Side-chain swaps in a nanobody against a D-alanyl carrier protein

The starting design was a nanobody (VHH) modelled against the D-alanyl carrier protein of Heyndrickxia ginsengihumi. All structures and outcomes here were computed, and none reflects a measured affinity. Numbering runs sequentially along each chain, without an antibody scheme.

Target sequence: MEKQEVFNMLAEVCQDDVVVNEPDIDLFEHNLLDSFGIITLLVEIEGRFGISIPITEFTREEWNTPNQIARKLAERE

Starting nanobody: QVQLQESGGGLVQPGGSLRLSCAASGSISSSYFMGWYRQAPGKQREPVAISISVDSTIYAEPVKGRFTISRDNAQNKVYLQMNSLKPEDTAVYYCWLGDASTGRNSWGQGTQVTVSS

In silico complex, binder last:
């Protein structure tokens, strides 16, 4: 998958294009992603990219920016 | 394999109520989420309500105060009580189960809810 596809998915989930324009923005500190958003993001990742991520592996410390999420998904490809 | 079976959909007038039910069967892990998504014609599938546990639930903003999710862990069932229904709630409603340990998602076949005068 390409980084741009990940960013576009995040913009849909967060309902804000800032995630495309500022890919190092902290999604949790800026209230772009909450518990509902985390769950829906993991569902969308599996549906779009076929990657299943247990919610227990999703940590706010390691998954808190668009760039970090893209890197994590690339590692699991 | 997890199988999900929805029931309770139908046609209702605006302001009416419906109760959806979903039963999960098959190889269900000990740690899972259940909930409801919906998809209206020409729109993306969207989350409606998610039960993280018996005591922890999350709702999409358009349904807060009108919809109530409840869960029966002993029977692996989830329910959605839908009150004050609006035409905008018209969609196919899908039961969803998310395995917390694997990240796998399971989906029901969907039940149609139509809100029309």
């Amino acid at each position: 998958m390409e980084k741009q596809e990940v960013f576009n998915m995040l913009a849909e989930v967060c309902q804000d294009d800032v995630v495309v324009n500022e890919p190092d923005i902290d999604l949790f500190e800026h209230n772009l992603l909450d518990s509902f958003g985390i769950i829906t993001l993991l569902v969308e990742i599996e549906g779009r990219f076929g990657i299943s991520i247990p919610i227990t592996e999703f940590t706010r410390e390691e998954w808190n920016t668009p760039n970090q999420i893209a890197r994590k998904l690339a590692e699991r490809e | 394999q997890v199988q999900l079976q929805e029931s309770g959909g139908g046609l209702v007038q605006p302001g009416g109520s419906l109760r959806l039910s979903c039963a999960a069967s098959g190889s269900i892990s000990s740690s899972y989420f259940m909930g409801w998504y919906r998809q209206a014609p020409g729109k993306q599938r969207e989350p409606v309500a998610i039960s993280i546990s018996v005591d922890s639930t999350i709702y999409a903003e358009p349904v807060k105060g009108r919809f109530t999710i409840s869960r029966d862990n002993a029977q692996n069932k989830v329910y959605l009580q839908m009150n004050s229904l609006k035409p905008e709630d018209t969609a196919v409603y899908y039961c969803w189960l998310g395995d917390a340990s694997t990240g796998r998602n399971s989906w029901g076949q969907g039940t149609q809810v139509t809100v029309s005068s």

The nanobody lay across a largely hydrophobic, helical face of the target. Its CDR2 residues I50, I52 and I58, with framework P47, covered target S35, F36, I39 and T40, while its Y37, W96, N105 and W107 gathered around target V43. Binder F33 met target I55, whose backbone was hydrogen bonded to that of binder A100. Binder Q44 and N105 made hydrogen bonds to target E12 and E46, respectively.

Each round altered the parent, meaning the best design so far. Swaps always refer to the binder.

Round 1. The I50D and I58N variant was predicted to bind more weakly than the parent. Both CDR2 isoleucines had rested against target F36, with I50 also reaching target I39 and I58 target S35. The variant could not be placed reliably. Putting a charge and a polar amide against a greasy surface was probably costly, though the swaps could not be judged separately.

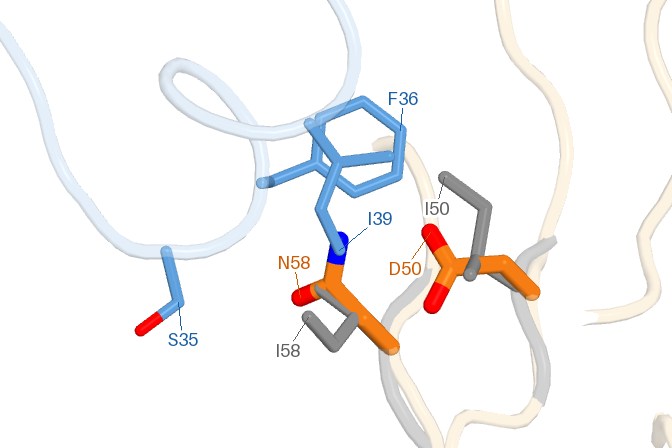
I50D and I58N laid onto the earlier pose near target S35, F36 and I39, with old side chains gray, new ones orange and target residues blue. Each close-up shows one of several predicted models, with close polar atoms joined by dashes; some don't hold up in repeat predictions, and the text doesn't count them.

Round 2. Modelling suggested that, with I50V and S101G, the binder lost affinity. Valine, a carbon shorter than isoleucine, still met target F36 but no longer reached target I39. CDR3 position 101 only grazed target P54 either way. Thinner packing at 50 was a plausible cause, although the glycine may have contributed.

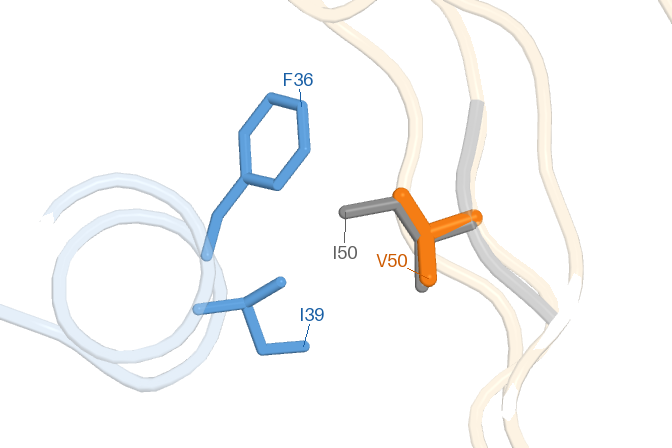
I50V beside target F36 and I39.

Round 3. For I58L, the predicted verdict was an improved binder. Leucine lay against target S35 and F36, as isoleucine had, and the hydrogen bond from binder Q44 to target E12 disappeared. The contacts did not explain the gain, but branching farther from the backbone may have suited the aromatic ring better. This variant became the parent.

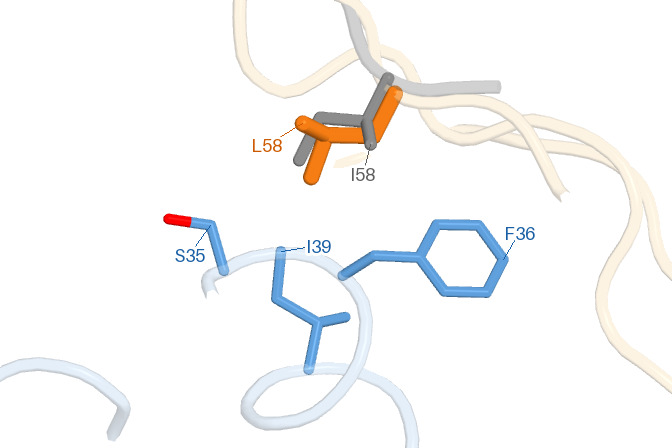
I58L near target S35, F36 and I39.

Round 4. With L58I and S101I applied, binding was expected to be reduced. Position 58 kept its partners, target S35 and F36, and I101 only brushed target P54, but the backbone bond between binder A100 and target I55 was lost. Undoing the previous swap could account for the decline, though I101 was not cleared.

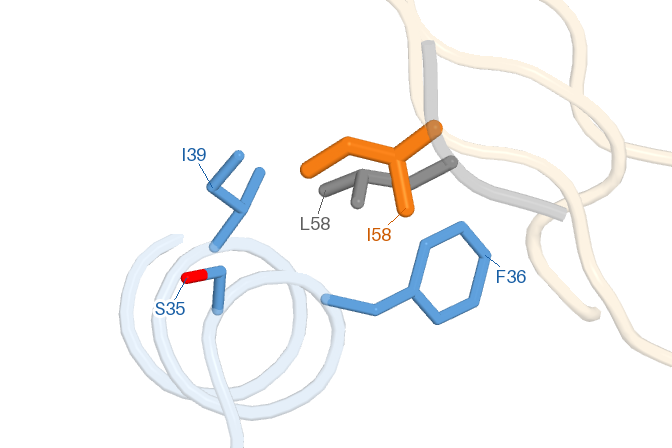
L58I near target S35, F36 and I39.

Round 5. Computed binding of the F33Y variant was on par with the parent's. In CDR1, phenylalanine had leaned on target I55, and tyrosine reached target I39 as well. The site apparently accepted either ring, with no clear reward for the hydroxyl, so F33 stayed.

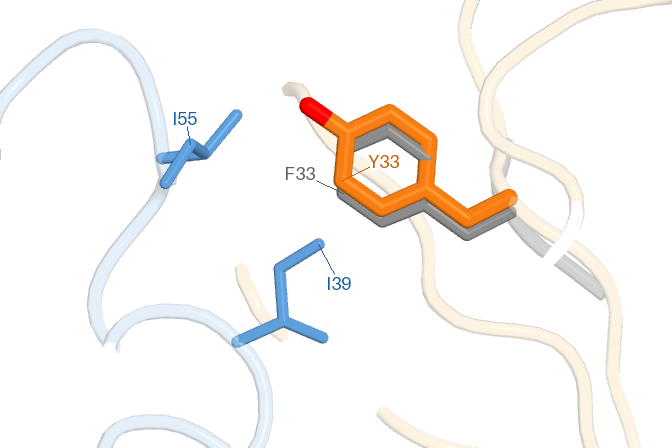
F33Y with target I39 and I55.

Round 6. Modelling indicated that T102G cost the binder much of its affinity. This CDR3 threonine had only skimmed the target loop of S52, I53 and P54, yet the variant had no trustworthy pose. Such light contact hardly explained the loss. Threonine's branched side chain may have steadied a CDR3 shape that glycine loosened.

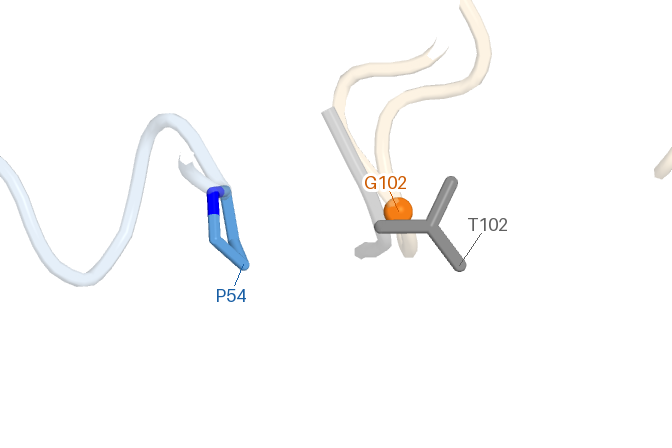
T102G near target P54.

Round 7. For G103Y, the prediction was a severely impaired binder. The CDR3 glycine had sat lightly against target E46, S52, I53 and P54, and with tyrosine no dependable complex emerged. Glycine fits tight spaces and adopts backbone angles that other residues resist, and either property might have mattered.

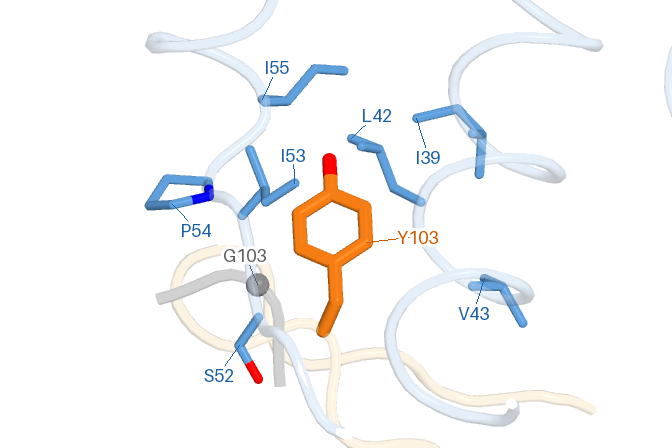
G103Y among target I39, L42, V43, S52, I53, P54 and I55.

Round 8. With G103P and R104L, predicted binding was sharply reduced, and the pose became uncertain. Binder R104 had made only glancing contact with target S52, next to G103. Proline restricts the backbone where glycine frees it, so a distorted CDR3 seemed likely, but removing the arginine could also have hurt.

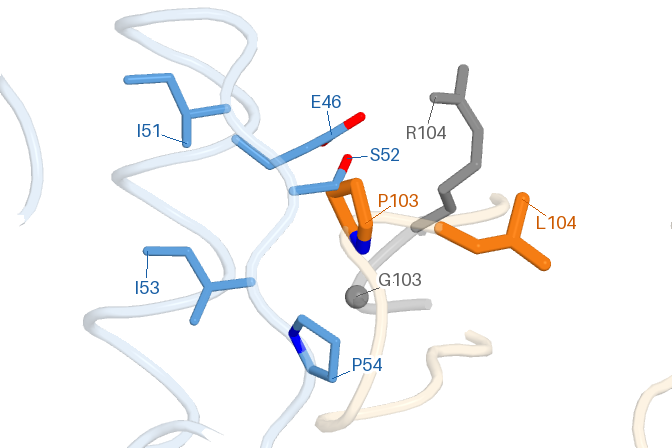
G103P and R104L laid onto the earlier pose near target E46, I51, S52, I53 and P54.

Round 9. The G103K and N105H variant was computed to bind far more weakly than the parent. No reliable placement was found, leaving the fate of binder N105's hydrogen bond to target E46 unknown. A lysine near that glutamate might look attractive, but any charge benefit apparently failed to offset losing the glycine, the asparagine or both.

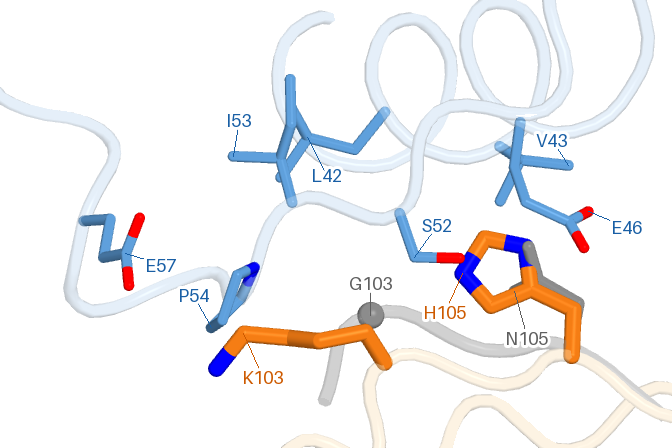
G103K and N105H laid onto the earlier pose near target L42, V43, E46, S52, I53, P54 and E57.

Round 10. Upon G103F, the modelled binder lost a great deal of affinity. Glycine's light contacts with the target loop again gave way to an uncertain pose. Since phenylalanine fared like tyrosine, the hydroxyl was unlikely to have been the problem in round 7.

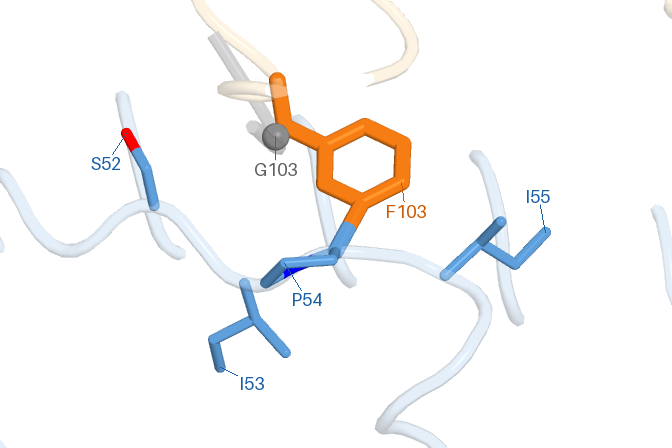
G103F near target S52, I53, P54 and I55.

Round 11. For I50V alone, the computed verdict was an impaired binder. Isoleucine had pressed against target F36 and I39, whereas valine scarcely reached either. This isolated a swap from round 2 and suggested that the site needed filling as well as hydrophobic character.

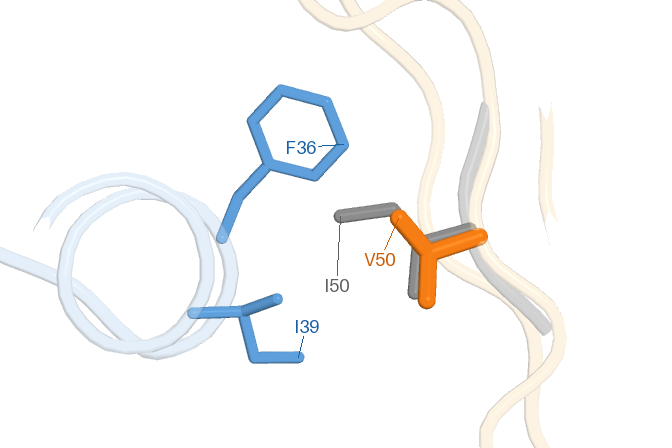
I50V with target F36 and I39.

Round 12. With L58I and S101T, binding was predicted to decline. Position 58 still met target S35 and F36, and T101 grazed target P54. Binder Q44 regained its hydrogen bond to target E12, while binder A100 lost its backbone bond to target I55. The similar result in round 4 pointed toward the shared L58I swap, and the parent kept its leucine.

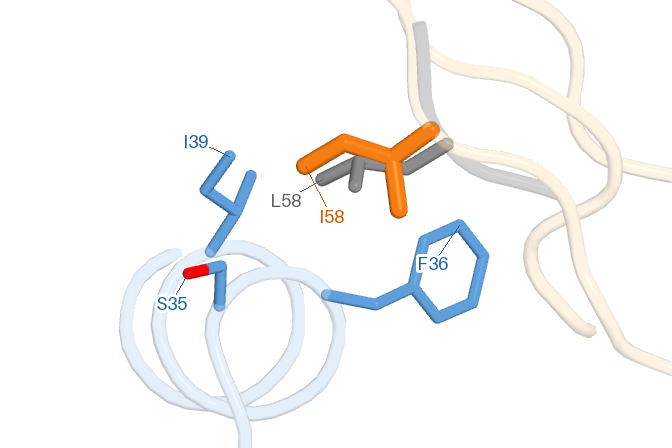
L58I beside target S35, F36 and I39.

Round 13. The Y59F and S101L variant had stronger predicted binding than the parent. CDR2 position 59 remained at the fringe of target F36, and position 101 at the fringe of target P54. Both swaps removed a hydroxyl and made the rim more hydrophobic, but the contacts offered no explanation, and neither could take sole credit. Both were carried forward.

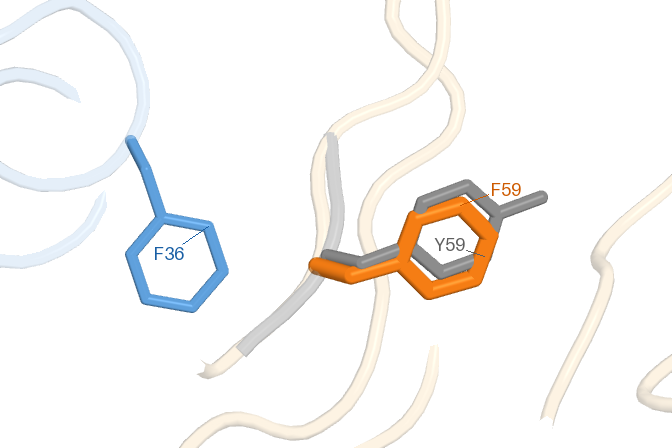
Y59F near target F36.

Round 14. Modelling suggested that, upon N105I, the binder gained substantial affinity. In CDR3, asparagine had touched target V43 and hydrogen bonded to target E46, whereas isoleucine nestled against both. Binder F33 also reached target I39, and binder Y37 gained packing and a hydrogen bond with target E44. Hydrophobic contact with the valine and the glutamate's carbon stem, plus this closer seating, seemed to outweigh the lost bond. This became the parent.

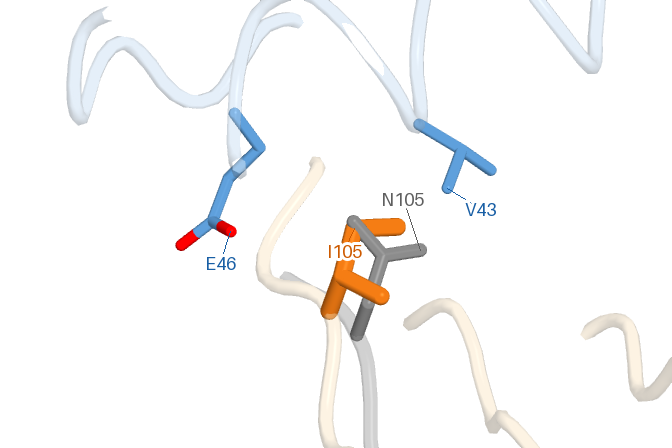
N105I with target V43 and E46.

Round 15. For R104Y and I105Y, the predicted verdict was a weaker binder. Y104 settled against target S52, which arginine had only brushed, and Y105 added target L42 to the V43 and E46 contacts. Binder A100's backbone bond to target I55 returned, and binder R45 no longer lay close to the like-charged target R48. These apparent gains left the decline unexplained, and the parent stood.

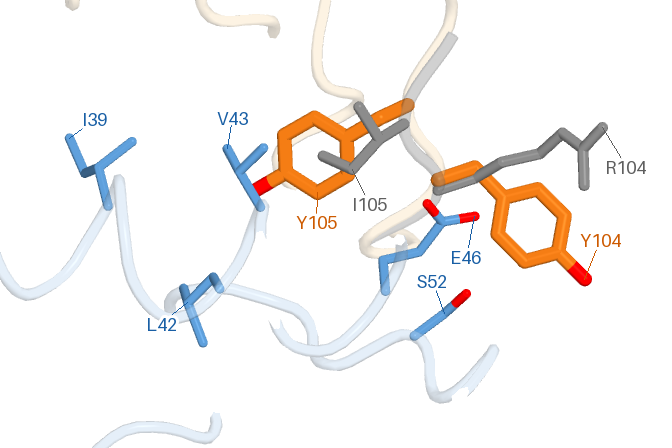
R104Y and I105Y near target I39, L42, V43, E46 and S52.

Round 16. With I105F, binding was expected to be maintained. Phenylalanine kept the contacts with target V43 and E46, reached target L42 and made a hydrogen bond from its backbone to target E46. The changes at binder A100 and R45 recurred. A ring evidently fitted, hinting that round 15 suffered from Y104 or Y105's hydroxyl. With no clear advantage, I105 stayed.

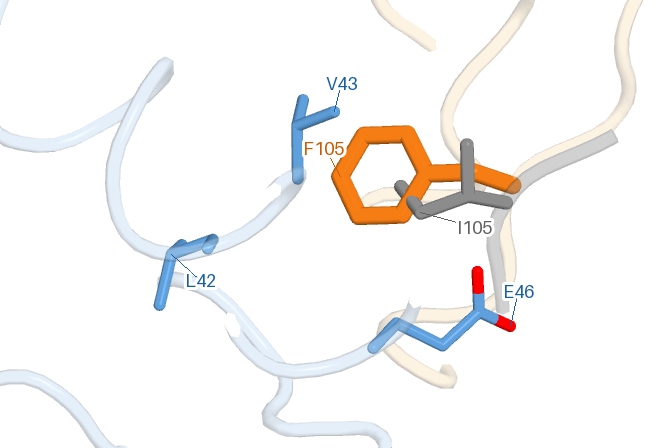
I105F with target L42, V43 and E46.

Round 17. The F33V and G103L variant was predicted to bind far more weakly, and it took a different pose. Position 33 shifted from target I39 and I55 to target F36 and I39. L103 left the glycine's surroundings for target I38, I39 and I55. These new hydrophobic contacts probably reflected a displaced binder, and either swap could have caused the shift.

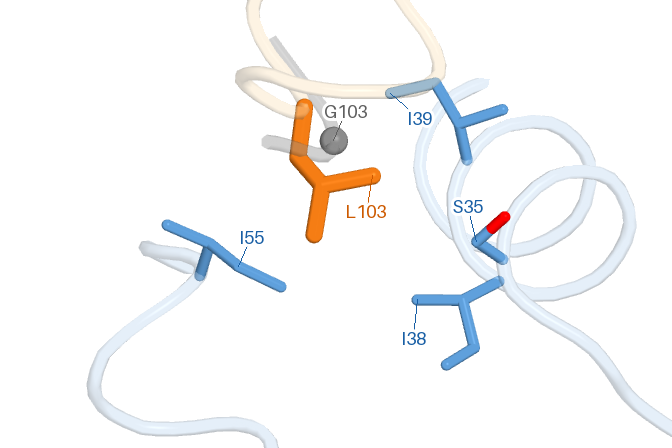
G103L near target S35, I38, I39 and I55, with the old binder laid onto the new pose.

Round 18. Modelling suggested that, upon L101D, the binder retained its affinity. Aspartate, like leucine, was only at the edge of target P54, and binder R45 lost its closeness to target R48. Tolerance of a charge implied that position 101 was largely exposed and did not need to be hydrophobic. The parent kept L101.

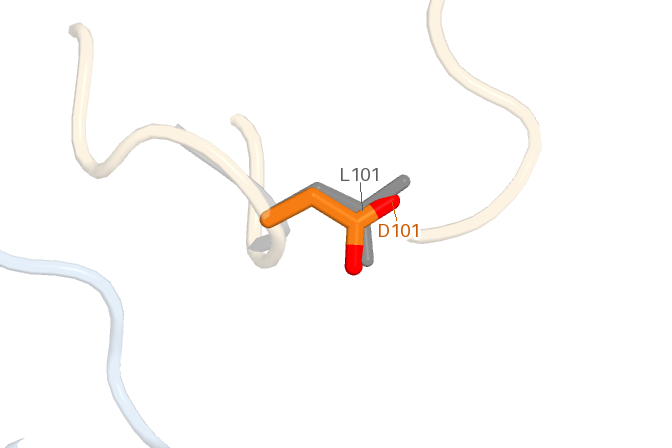
L101D, with no target residue close enough to be drawn.

Round 19. For F59Y and G103S, the computed verdict was a greatly impaired binder. Y59 still only grazed target F36. S103 pressed against target S52 and I53 and hydrogen bonded to the latter's backbone, and the proximity of binder R45 to target R48 was again relieved. The contacts did not explain the loss. Reverting 59 may have contributed, but earlier rounds suggested that even serine could not stand in for this glycine.

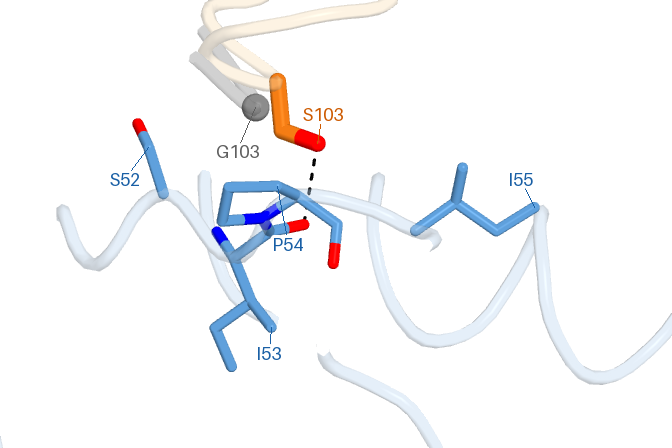
G103S near target S52, I53, P54 and I55.

The best design overall came from round 14 and carried I58L, Y59F, S101L and N105I. It had a confidently modelled interface and far stronger predicted binding than the start. Its framework also contributed a salt bridge from R45 to target E44 and contact between A60 and target F36.

Final nanobody: QVQLQESGGGLVQPGGSLRLSCAASGSISSSYFMGWYRQAPGKQREPVAISISVDSTLFAEPVKGRFTISRDNAQNKVYLQMNSLKPEDTAVYYCWLGDALTGRISWGQGTQVTVSS

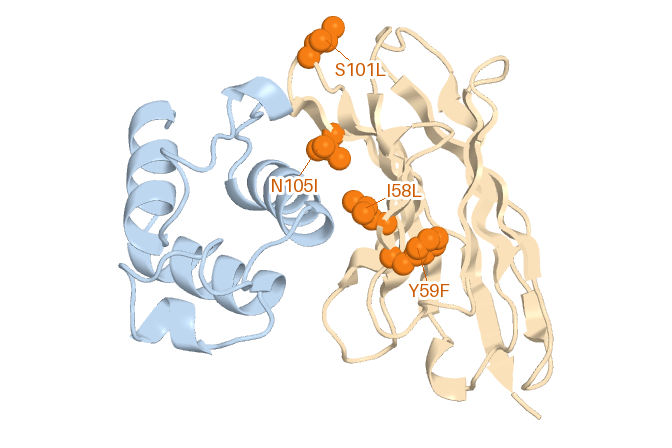
The whole final complex, with the target pale blue, the binder pale orange and side chains that differ from the start as orange spheres.

For this target, the predictions favored well-fitted hydrophobic cover over its F36, I39, V43 and I55. On the binder, that meant isoleucine rather than valine at 50, leucine rather than isoleucine at 58, isoleucine or phenylalanine at 105, and an aromatic ring at 33. Binder Y37, P47, I52, W96 and W107 completed this surface, with Y37 and R45 engaging target E44, though none of these was varied. Position 101 was permissive, and F59 was favored only as part of a pair.

The predictions argued against polar replacements at binder 50 and 58 together, and against disturbing T102 or G103, where light contact concealed great sensitivity. Every variant lacking G103 fared far worse in the models, whether the newcomer was small, aromatic, aliphatic or charged. Extra contacts and hydrogen bonds were no guarantee of a predicted gain, and the largest step came from trading a polar side chain for a hydrophobic one beside target V43.